# A nanobody against a bacterial nucleotidyltransferase domain

A tyrosine on the target's first helix lay between the nanobody's CDR2 and CDR3, flanked by glutamates. The target was a bacterial polymerase beta nucleotidyltransferase domain-containing protein. All structures and changes in binding here were computed, not measured.

Target: MERIYEEIAKIGRRNRVQKIVLFGSRARNTNHEKSDIDIAVYGCDDFEQFQHEVEEQTWTLLQYDIIDMEQDGISEELKQEIKKDGVILYEKI

Starting nanobody: QVQLQESGGGLVQAGGSLRLSCAASGSSVSEMPTTWYRQAPGKQREWVATMFSEETINYASSVEGRFTLSRDNAKNTVYLQMNSLKPEDTAVYYCNLLSLGGSYWGQGTQVTVSS

Backbone model:
């Protein structure tokens, strides 16, 4: 089960992303068994490839909510939630 | 419930060593990701290292080659061996356990490196 986080980190390394952060209910300890896995990715050149690998190569029935933090229009509320509650799964350097 | 207790911090001269411990209780966590973070006064929390398994351990570039993660499954404890300490390593060090059921933090242990 917890190997999912390890596989996400490996996918991030292969895709040379800058950082991956878990946020949302699983980061806050307010999740239930079927809550989504909410992750934010920073510095991802090919987001569609990254998303495809996470969704297809990790073995879970849970749904992902994957946010490309390089896109326009990321709300300040989301940025503050990630800063407050986020748990780093992968960081380059 | 899962509880984490850090220990092993203290005052040490530059070039010295410390070993931090993160002891877990409430369930077995020997196969789960354990992460060390650190936070210096007035700065944002900084990722230090994560052990996903004994075979997959990632370190921040600022500590690679100087810090080593290990664990003792019988004691349900993860260790951070810190060698060649520098004043810039001064911070409160926190361990974090991550599972699909939640994210758990210890209270932190102070490391102070003097010149």
């Amino acid at each position: 089960m917890e190997r999912i986080y390890e596989e996400i980190a490996k996918i991030g390394r292969r895709n040379r992303v800058q950082k991956i952060v878990l946020f949302g209910s699983r980061a806050r300890n307010t999740n239930h068994e079927k809550s989504d896995i909410d992750i934010a990715v920073y510095g991802c050149d090919d987001f569609e490839q990254f998303q495809h690998e996470v969704e297809e190569q990790t073995w879970t029935l849970l749904q992902y909510d994957i946010i490309d933090m390089e896109q326009d229009g990321i709300s300040e509320e989301l940025k503050q939630e990630i800063k407050k509650d986020g748990v780093i799964l992968y960081e380059k350097i | 419930q899962v509880q984490l207790q850090e220990s092993g911090g203290g005052l040490v001269q530059a070039g010295g060593s410390l070993r931090l411990s993160c002891a877990a209780s409430g369930s077995s966590v020997s196969e789960m990701p354990t992460t060390w973070y650190r936070q210096a006064p007035g700065k944002q929390r900084e990722w230090v290292a994560t052990m996903f398994s004994e075979e997959t351990i990632n370190y921040a570039s600022s500590v690679e080659g100087r810090f080593t993660l290990s664990r003792d499954n019988a004691k349900n404890t993860v260790y951070l061996q810190m060698n060649s300490l520098k004043p810039e390593d001064t911070a409160v060090y926190y361990c974090n356990l991550l599972s699909l059921g939640g994210s758990y933090w210890g209270q932190g242990t102070q490391v102070t490196v003097s010149s």

That tyrosine, target Tyr5, touched binder Phe52, Leu98 and Leu100, while the binder's framework rested along target Gly86, Ile88 and Glu91. Numbering is sequential along each chain and follows no antibody scheme. Each trial was built on the running best and compared with it.

## The loops along the first helix

A first look at P33K+L98W+L100Y predicted a large loss of binding. Binder Pro33 had rested on target Glu2, and both leucines on target Tyr5. Larger rings may not have fitted, but the variant could not be placed reliably, and no single mutation could be blamed.

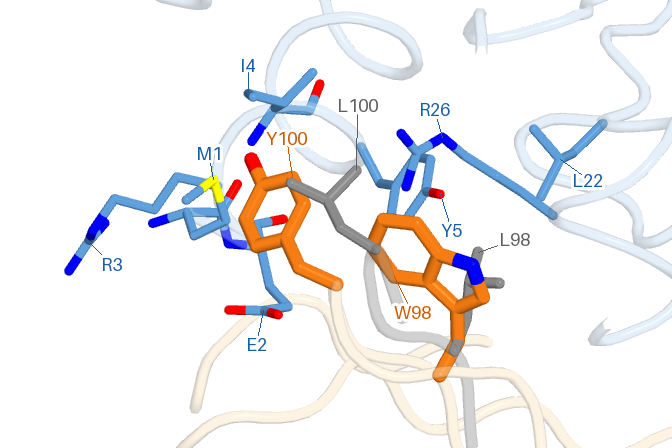
L100Y and L98W laid onto the earlier pose near target Tyr5, Leu22 and Arg26, with old side chains gray, new ones orange and target residues blue. The close-ups each come from a single predicted structure, whose polar contacts are dashed; the discussion ignores those that don't recur across predictions.

In the presence of T56R, predicted binding was diminished. Binder Thr56 had hydrogen-bonded to target Glu6. An arginine might seem a natural partner for that acid, but target Lys10 and Arg13 lay nearby and could have repelled it. The variant's pose was too uncertain to tell.

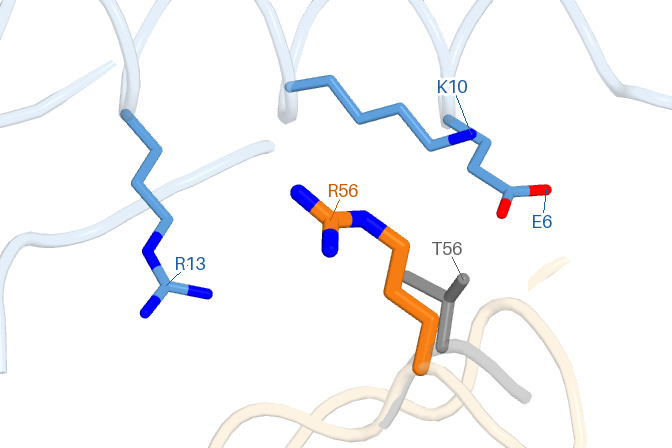
T56R beside target Glu6, Lys10 and Arg13.

When the binder took on N58W, its modelled engagement was greatly enhanced, and this became the running best. Binder Asn58 had hydrogen-bonded to target Arg13, whereas the tryptophan lay across target Ala9, Lys10, Arg13 and Tyr90. Lysine and arginine have long aliphatic stems, and covering this patch was presumably worth more than the exposed hydrogen bond.

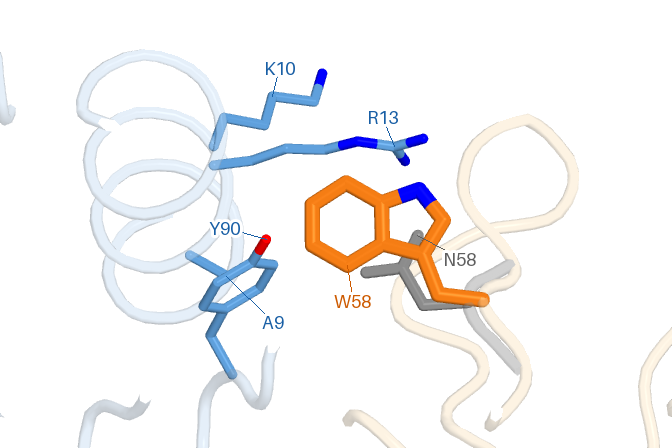
N58W with target Ala9, Lys10, Arg13 and Tyr90.

## CDR3, the N terminus and the Asn29 loop

With G101Y+Y104L introduced, computed affinity fell sharply. The new binder tyrosine only grazed target Arg26, Asn29 and Asn31, as the glycine had, and binder Leu104 found no lasting partner. Binder Leu100 also left target Ile37, so the mutations may have disturbed the shape of CDR3.

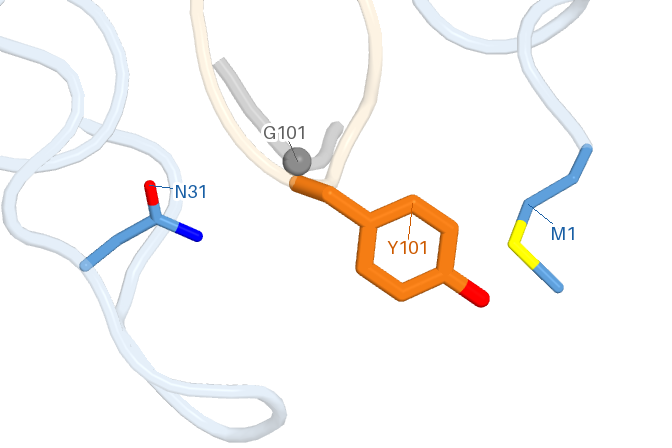
G101Y near target Met1 and Asn31.

The E31N+P33K variant was predicted to bind far more weakly than the running best. Binder Glu31 had bonded backbone to backbone with target Glu2, against which binder Pro33 packed. No dependable pose emerged to explain the loss, although P33K had now featured in both of the attempts on CDR1 so far.

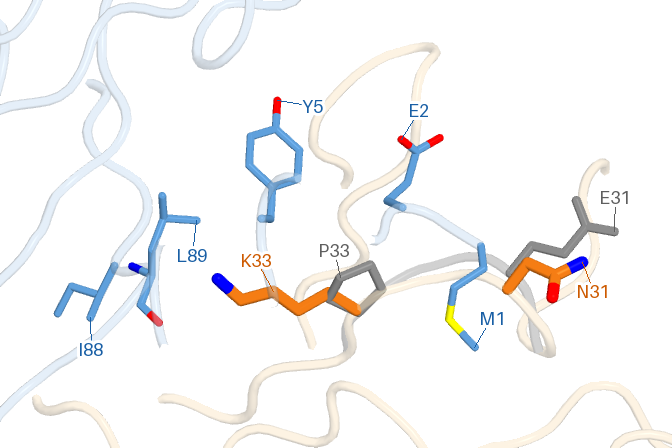
P33K and E31N laid onto the earlier pose near target Met1, Glu2 and Tyr5.

Under S99T+L100V, modelled binding was worse. Binder Leu100 had nestled among target Glu2, Tyr5, Ile37 and Leu62. Valine lost that packing, probably for want of reach, but binder Thr99 also lost the serine's contacts with target Glu2 and Tyr5, so either mutation could have contributed.

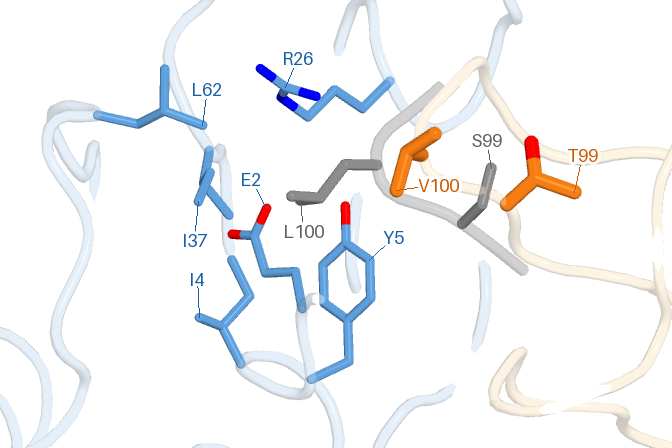
L100V and S99T among target Glu2, Tyr5, Ile37 and Leu62.

The prediction for S53A+G102M+S103P was that it badly hurt binding, with no trustworthy pose. Alanine could not keep binder Ser53's hydrogen bond to target Glu6. Proline, which lacks an amide hydrogen, may have disrupted binder Ser103's backbone bond to target Asn29, and methionine replaced a flexible glycine.

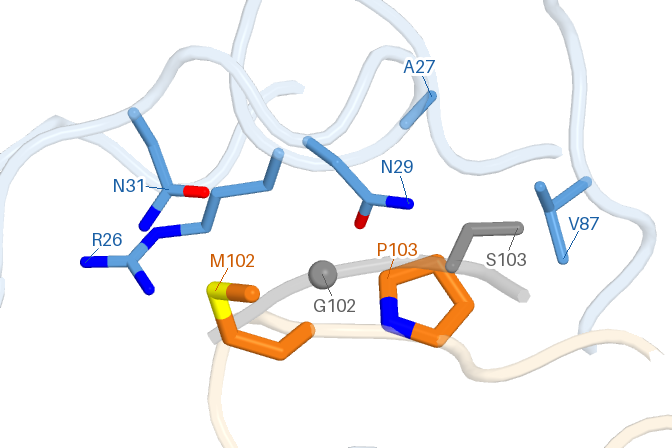
S103P and G102M near target Arg26, Ala27 and Asn29.

In the presence of S103A+Y104N, computed binding appeared much diminished. Binder Ala103 still touched target Ala27, but its backbone bonded to target Arg26 instead of Asn29, and binder Asn104 remained peripheral. Binder Ser99 let go of target Glu2 and Tyr5, suggesting that the disturbance spread along the loop.

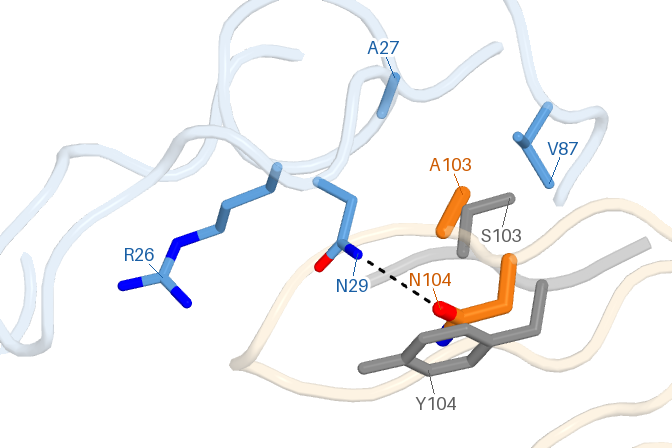
S103A and Y104N with target Arg26, Ala27, Asn29 and Val87.

## Both ends of the first helix

When the binder took on W58S, its predicted engagement was severely impaired. Serine made no persistent contact where the indole had covered target Ala9, Lys10, Arg13 and Tyr90. In this pose, a small polar side chain apparently had nothing within reach.

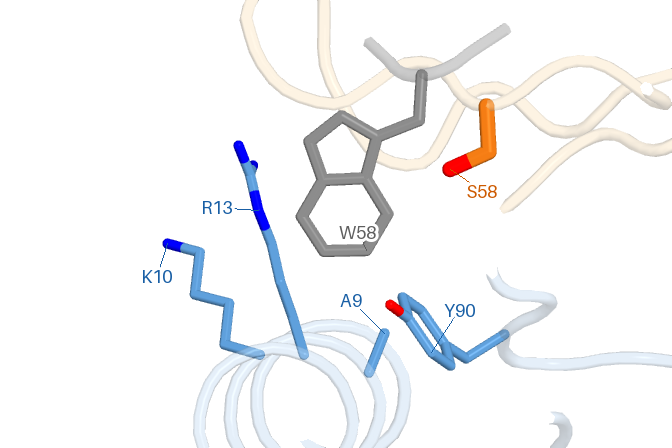
W58S beside target Ala9, Lys10, Arg13 and Tyr90.

With E31D introduced, computed affinity held about steady, and the mutation was not kept. Binder Asp31 only brushed target Met1 and Glu2, without the earlier backbone bond to Glu2. That bond seemingly contributed little.

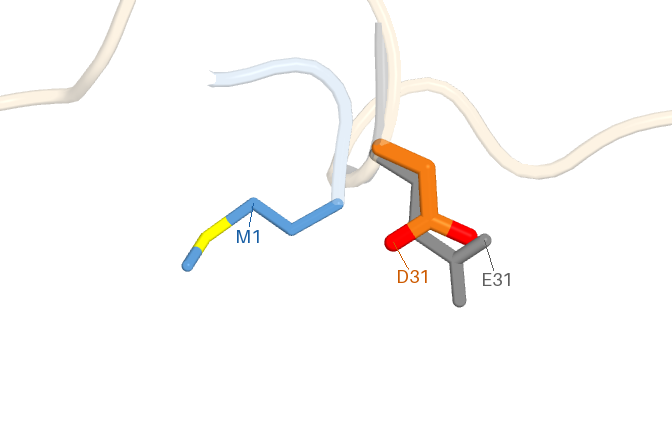
E31D near target Met1.

## CDR3 from Ala27 to the Tyr5 pocket

The S103N variant was predicted to bind more strongly than the running best, and replaced it. Binder Ser103 had simply leaned on target Ala27. Asparagine hydrogen-bonded to that residue's backbone while keeping its own main-chain bond to target Asn29. The longer amide plausibly suited this exposed backbone, even though binder Ser53 lost its bond to target Glu6.

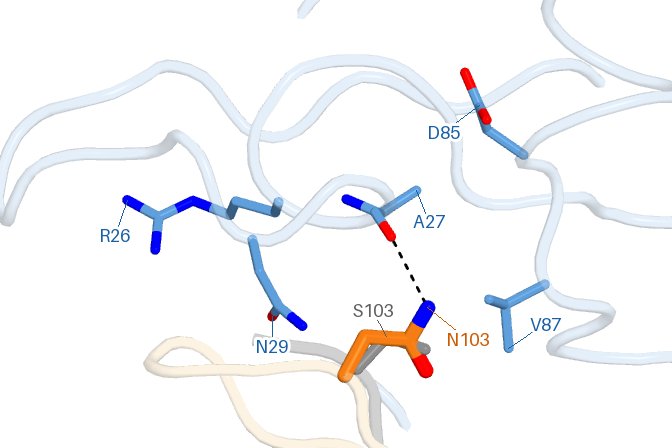
S103N with target Arg26, Ala27, Asn29 and Val87.

Under L100I, modelled binding was essentially unaffected, and leucine stayed. Isoleucine retained the packing against target Glu2, Ile4, Tyr5 and Ile37, though not Arg26 or Leu62. The pocket seemed to tolerate different branching in a hydrophobic side chain of the same size.

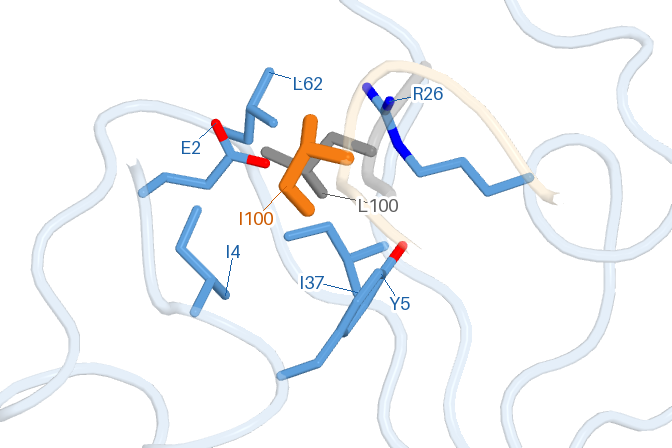
L100I among target Ile4, Tyr5, Ile37 and Leu62.

A look at F52T+G101D+N103P predicted a heavy loss of binding, and gave no reliable pose. Binder Phe52's ring had lain on target Glu6 and Ala9, and binder Asn103 had bonded to target Ala27 and Asn29. Both were removed while a glycine became an acid, so the causes could not be separated.

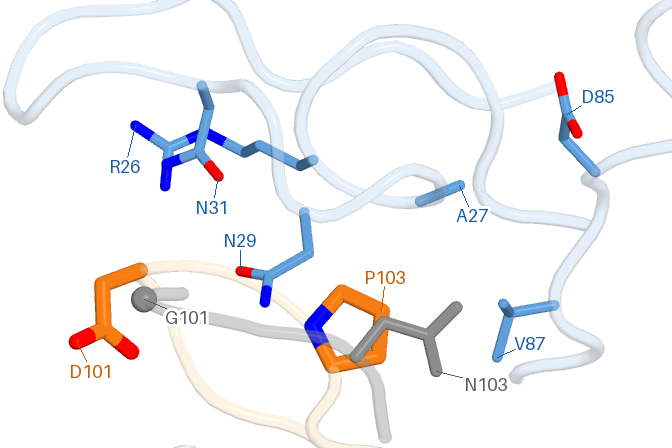
N103P and G101D near target Ala27, Asn29 and Asn31.

In the presence of T56S+L98V, predicted binding was reduced. Binder Ser56 kept the hydrogen bond to target Glu6, while binder Val98 touched target Tyr5 and Val87 but no longer Leu22. A less well filled hydrophobic patch was a plausible cause, though neither mutation was tested alone.

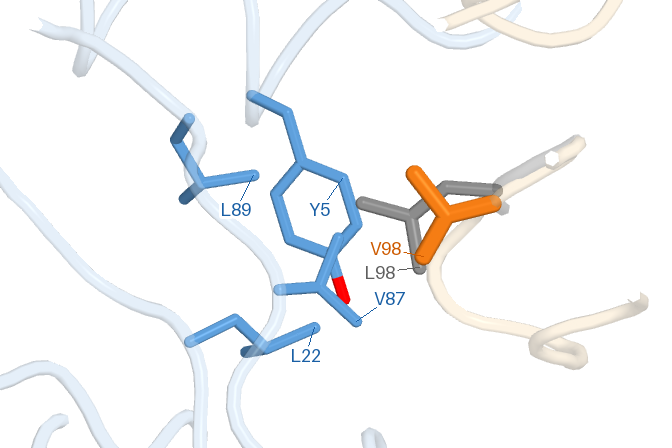
L98V with target Tyr5, Leu22, Val87 and Leu89.

## CDR1 and CDR2 around Glu2 and Glu6

When the binder took on P33I+S99T, its modelled engagement was enhanced, and both mutations were carried forward. Binder Pro33 had by now no stable contact, whereas isoleucine packed against target Tyr5. Binder Thr99, like the serine before it, only skimmed that ring. The added hydrophobic contact may explain the gain, but it was not isolated.

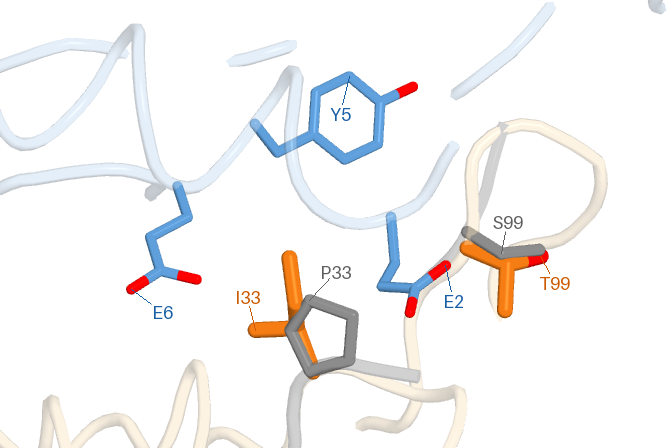
P33I and S99T beside target Glu2, Tyr5 and Glu6.

With S53R+Y59F+G102N introduced, computed affinity fell steeply. Binder Ser53 had hardly reached target Glu6, and arginine formed salt bridges with both Glu2 and Glu6, while the other mutated residues stayed marginal. However, binder Thr56 lost its bond to target Glu6, and binder Trp58 came off target Lys10. The new ion pairs may have come at their neighbours' expense.

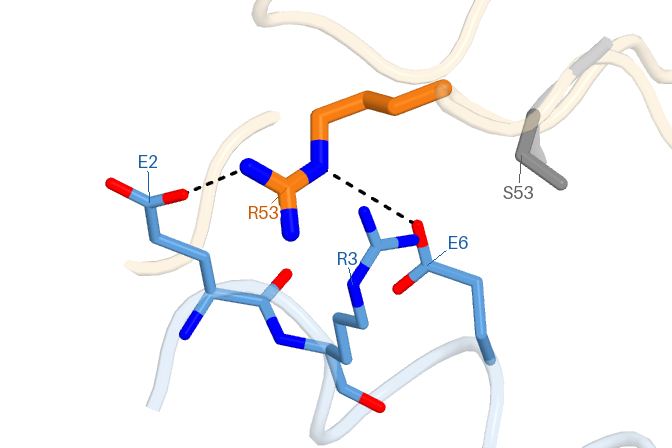
S53R with target Glu2, Arg3 and Glu6.

The M32R+I57T+W58S variant was predicted to bind more strongly than the running best, and took its place. The pose shifted. Where binder Met32 had lacked a steady partner, arginine formed salt bridges with target Glu2 and Glu6, despite lying near target Arg3. Binder Ser58 gave up the tryptophan's patch and bonded to the backbone of target Glu91 and Lys92, while binder Thr57 just reached target Ile93. W58S alone had been costly, so its new role probably depended on the accompanying mutations and the shift.

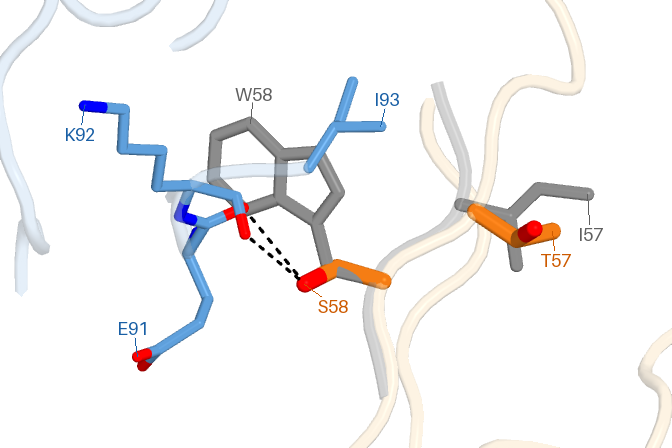
W58S and I57T near target Glu91, Lys92 and Ile93, with the old binder laid onto the new pose.

Under R32Y, predicted binding was far worse. Tyrosine found no lasting contact, the salt bridges to target Glu2 and Glu6 vanished, and the pose moved again, taking binder Ile33 off target Leu89. This single mutation suggested that binder Arg32 anchored the shifted arrangement.

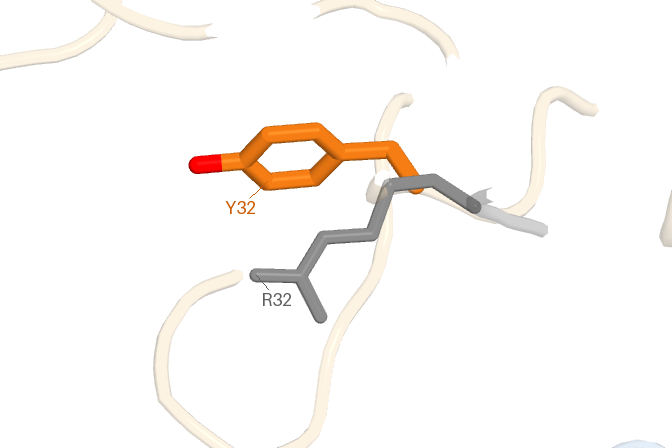
R32Y, with the old binder laid onto the new pose and no target residue close enough to draw.

Taken alone, S53R was predicted to hurt binding. Binder Ser53 had rested on target Glu6. Arginine did too, but came close to the positive charges of target Arg3 and Lys10, and binder Arg32 lost its salt bridge to target Glu2. As before, arginine here seemed to unsettle its neighbours.

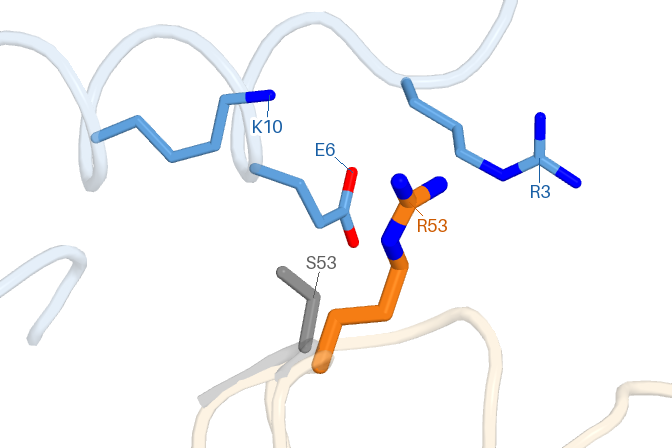
S53R beside target Arg3, Glu6 and Lys10.

## The interface as a whole

The best design carried M32R+P33I+I57T+N58S+S99T+S103N relative to the start. It was predicted to bind far better than the starting nanobody, with a confidently modelled interface.

Final nanobody: QVQLQESGGGLVQAGGSLRLSCAASGSSVSERITTWYRQAPGKQREWVATMFSEETTSYASSVEGRFTLSRDNAKNTVYLQMNSLKPEDTAVYYCNLLTLGGNYWGQGTQVTVSS

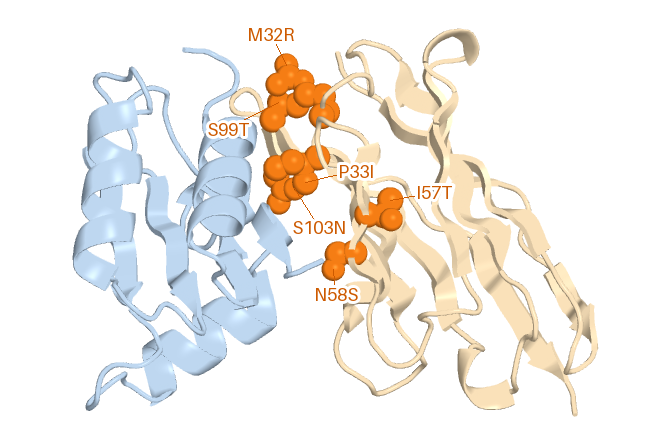
The final complex, with the target pale blue, the binder pale orange and side chains that differ from the start as orange spheres.

The predictions favored aliphatic side chains around target Tyr5: isoleucine at binder position 33, leucine at 98, and leucine or isoleucine at 100. Around that core they favored binder Arg32 against target Glu2 and Glu6, and binder Asn103 against the backbone of target Ala27. Binder position 58 depended on the pose, with tryptophan suiting the helix in the earlier one and serine suiting the target's C-terminal backbone in the later one. The binder's framework residues Tyr37, Arg45 and Trp47 held target Gly86, Ile88 and Glu91, but were never varied.

The predictions went against arginine at binder positions 53 and 56, where the target's acids have basic neighbours. They also disfavored designs with valine at 98 or 100, lysine at 33, proline at 103, or replacements for binder Gly101, Gly102 or Tyr104, although each of those was tested only alongside other mutations.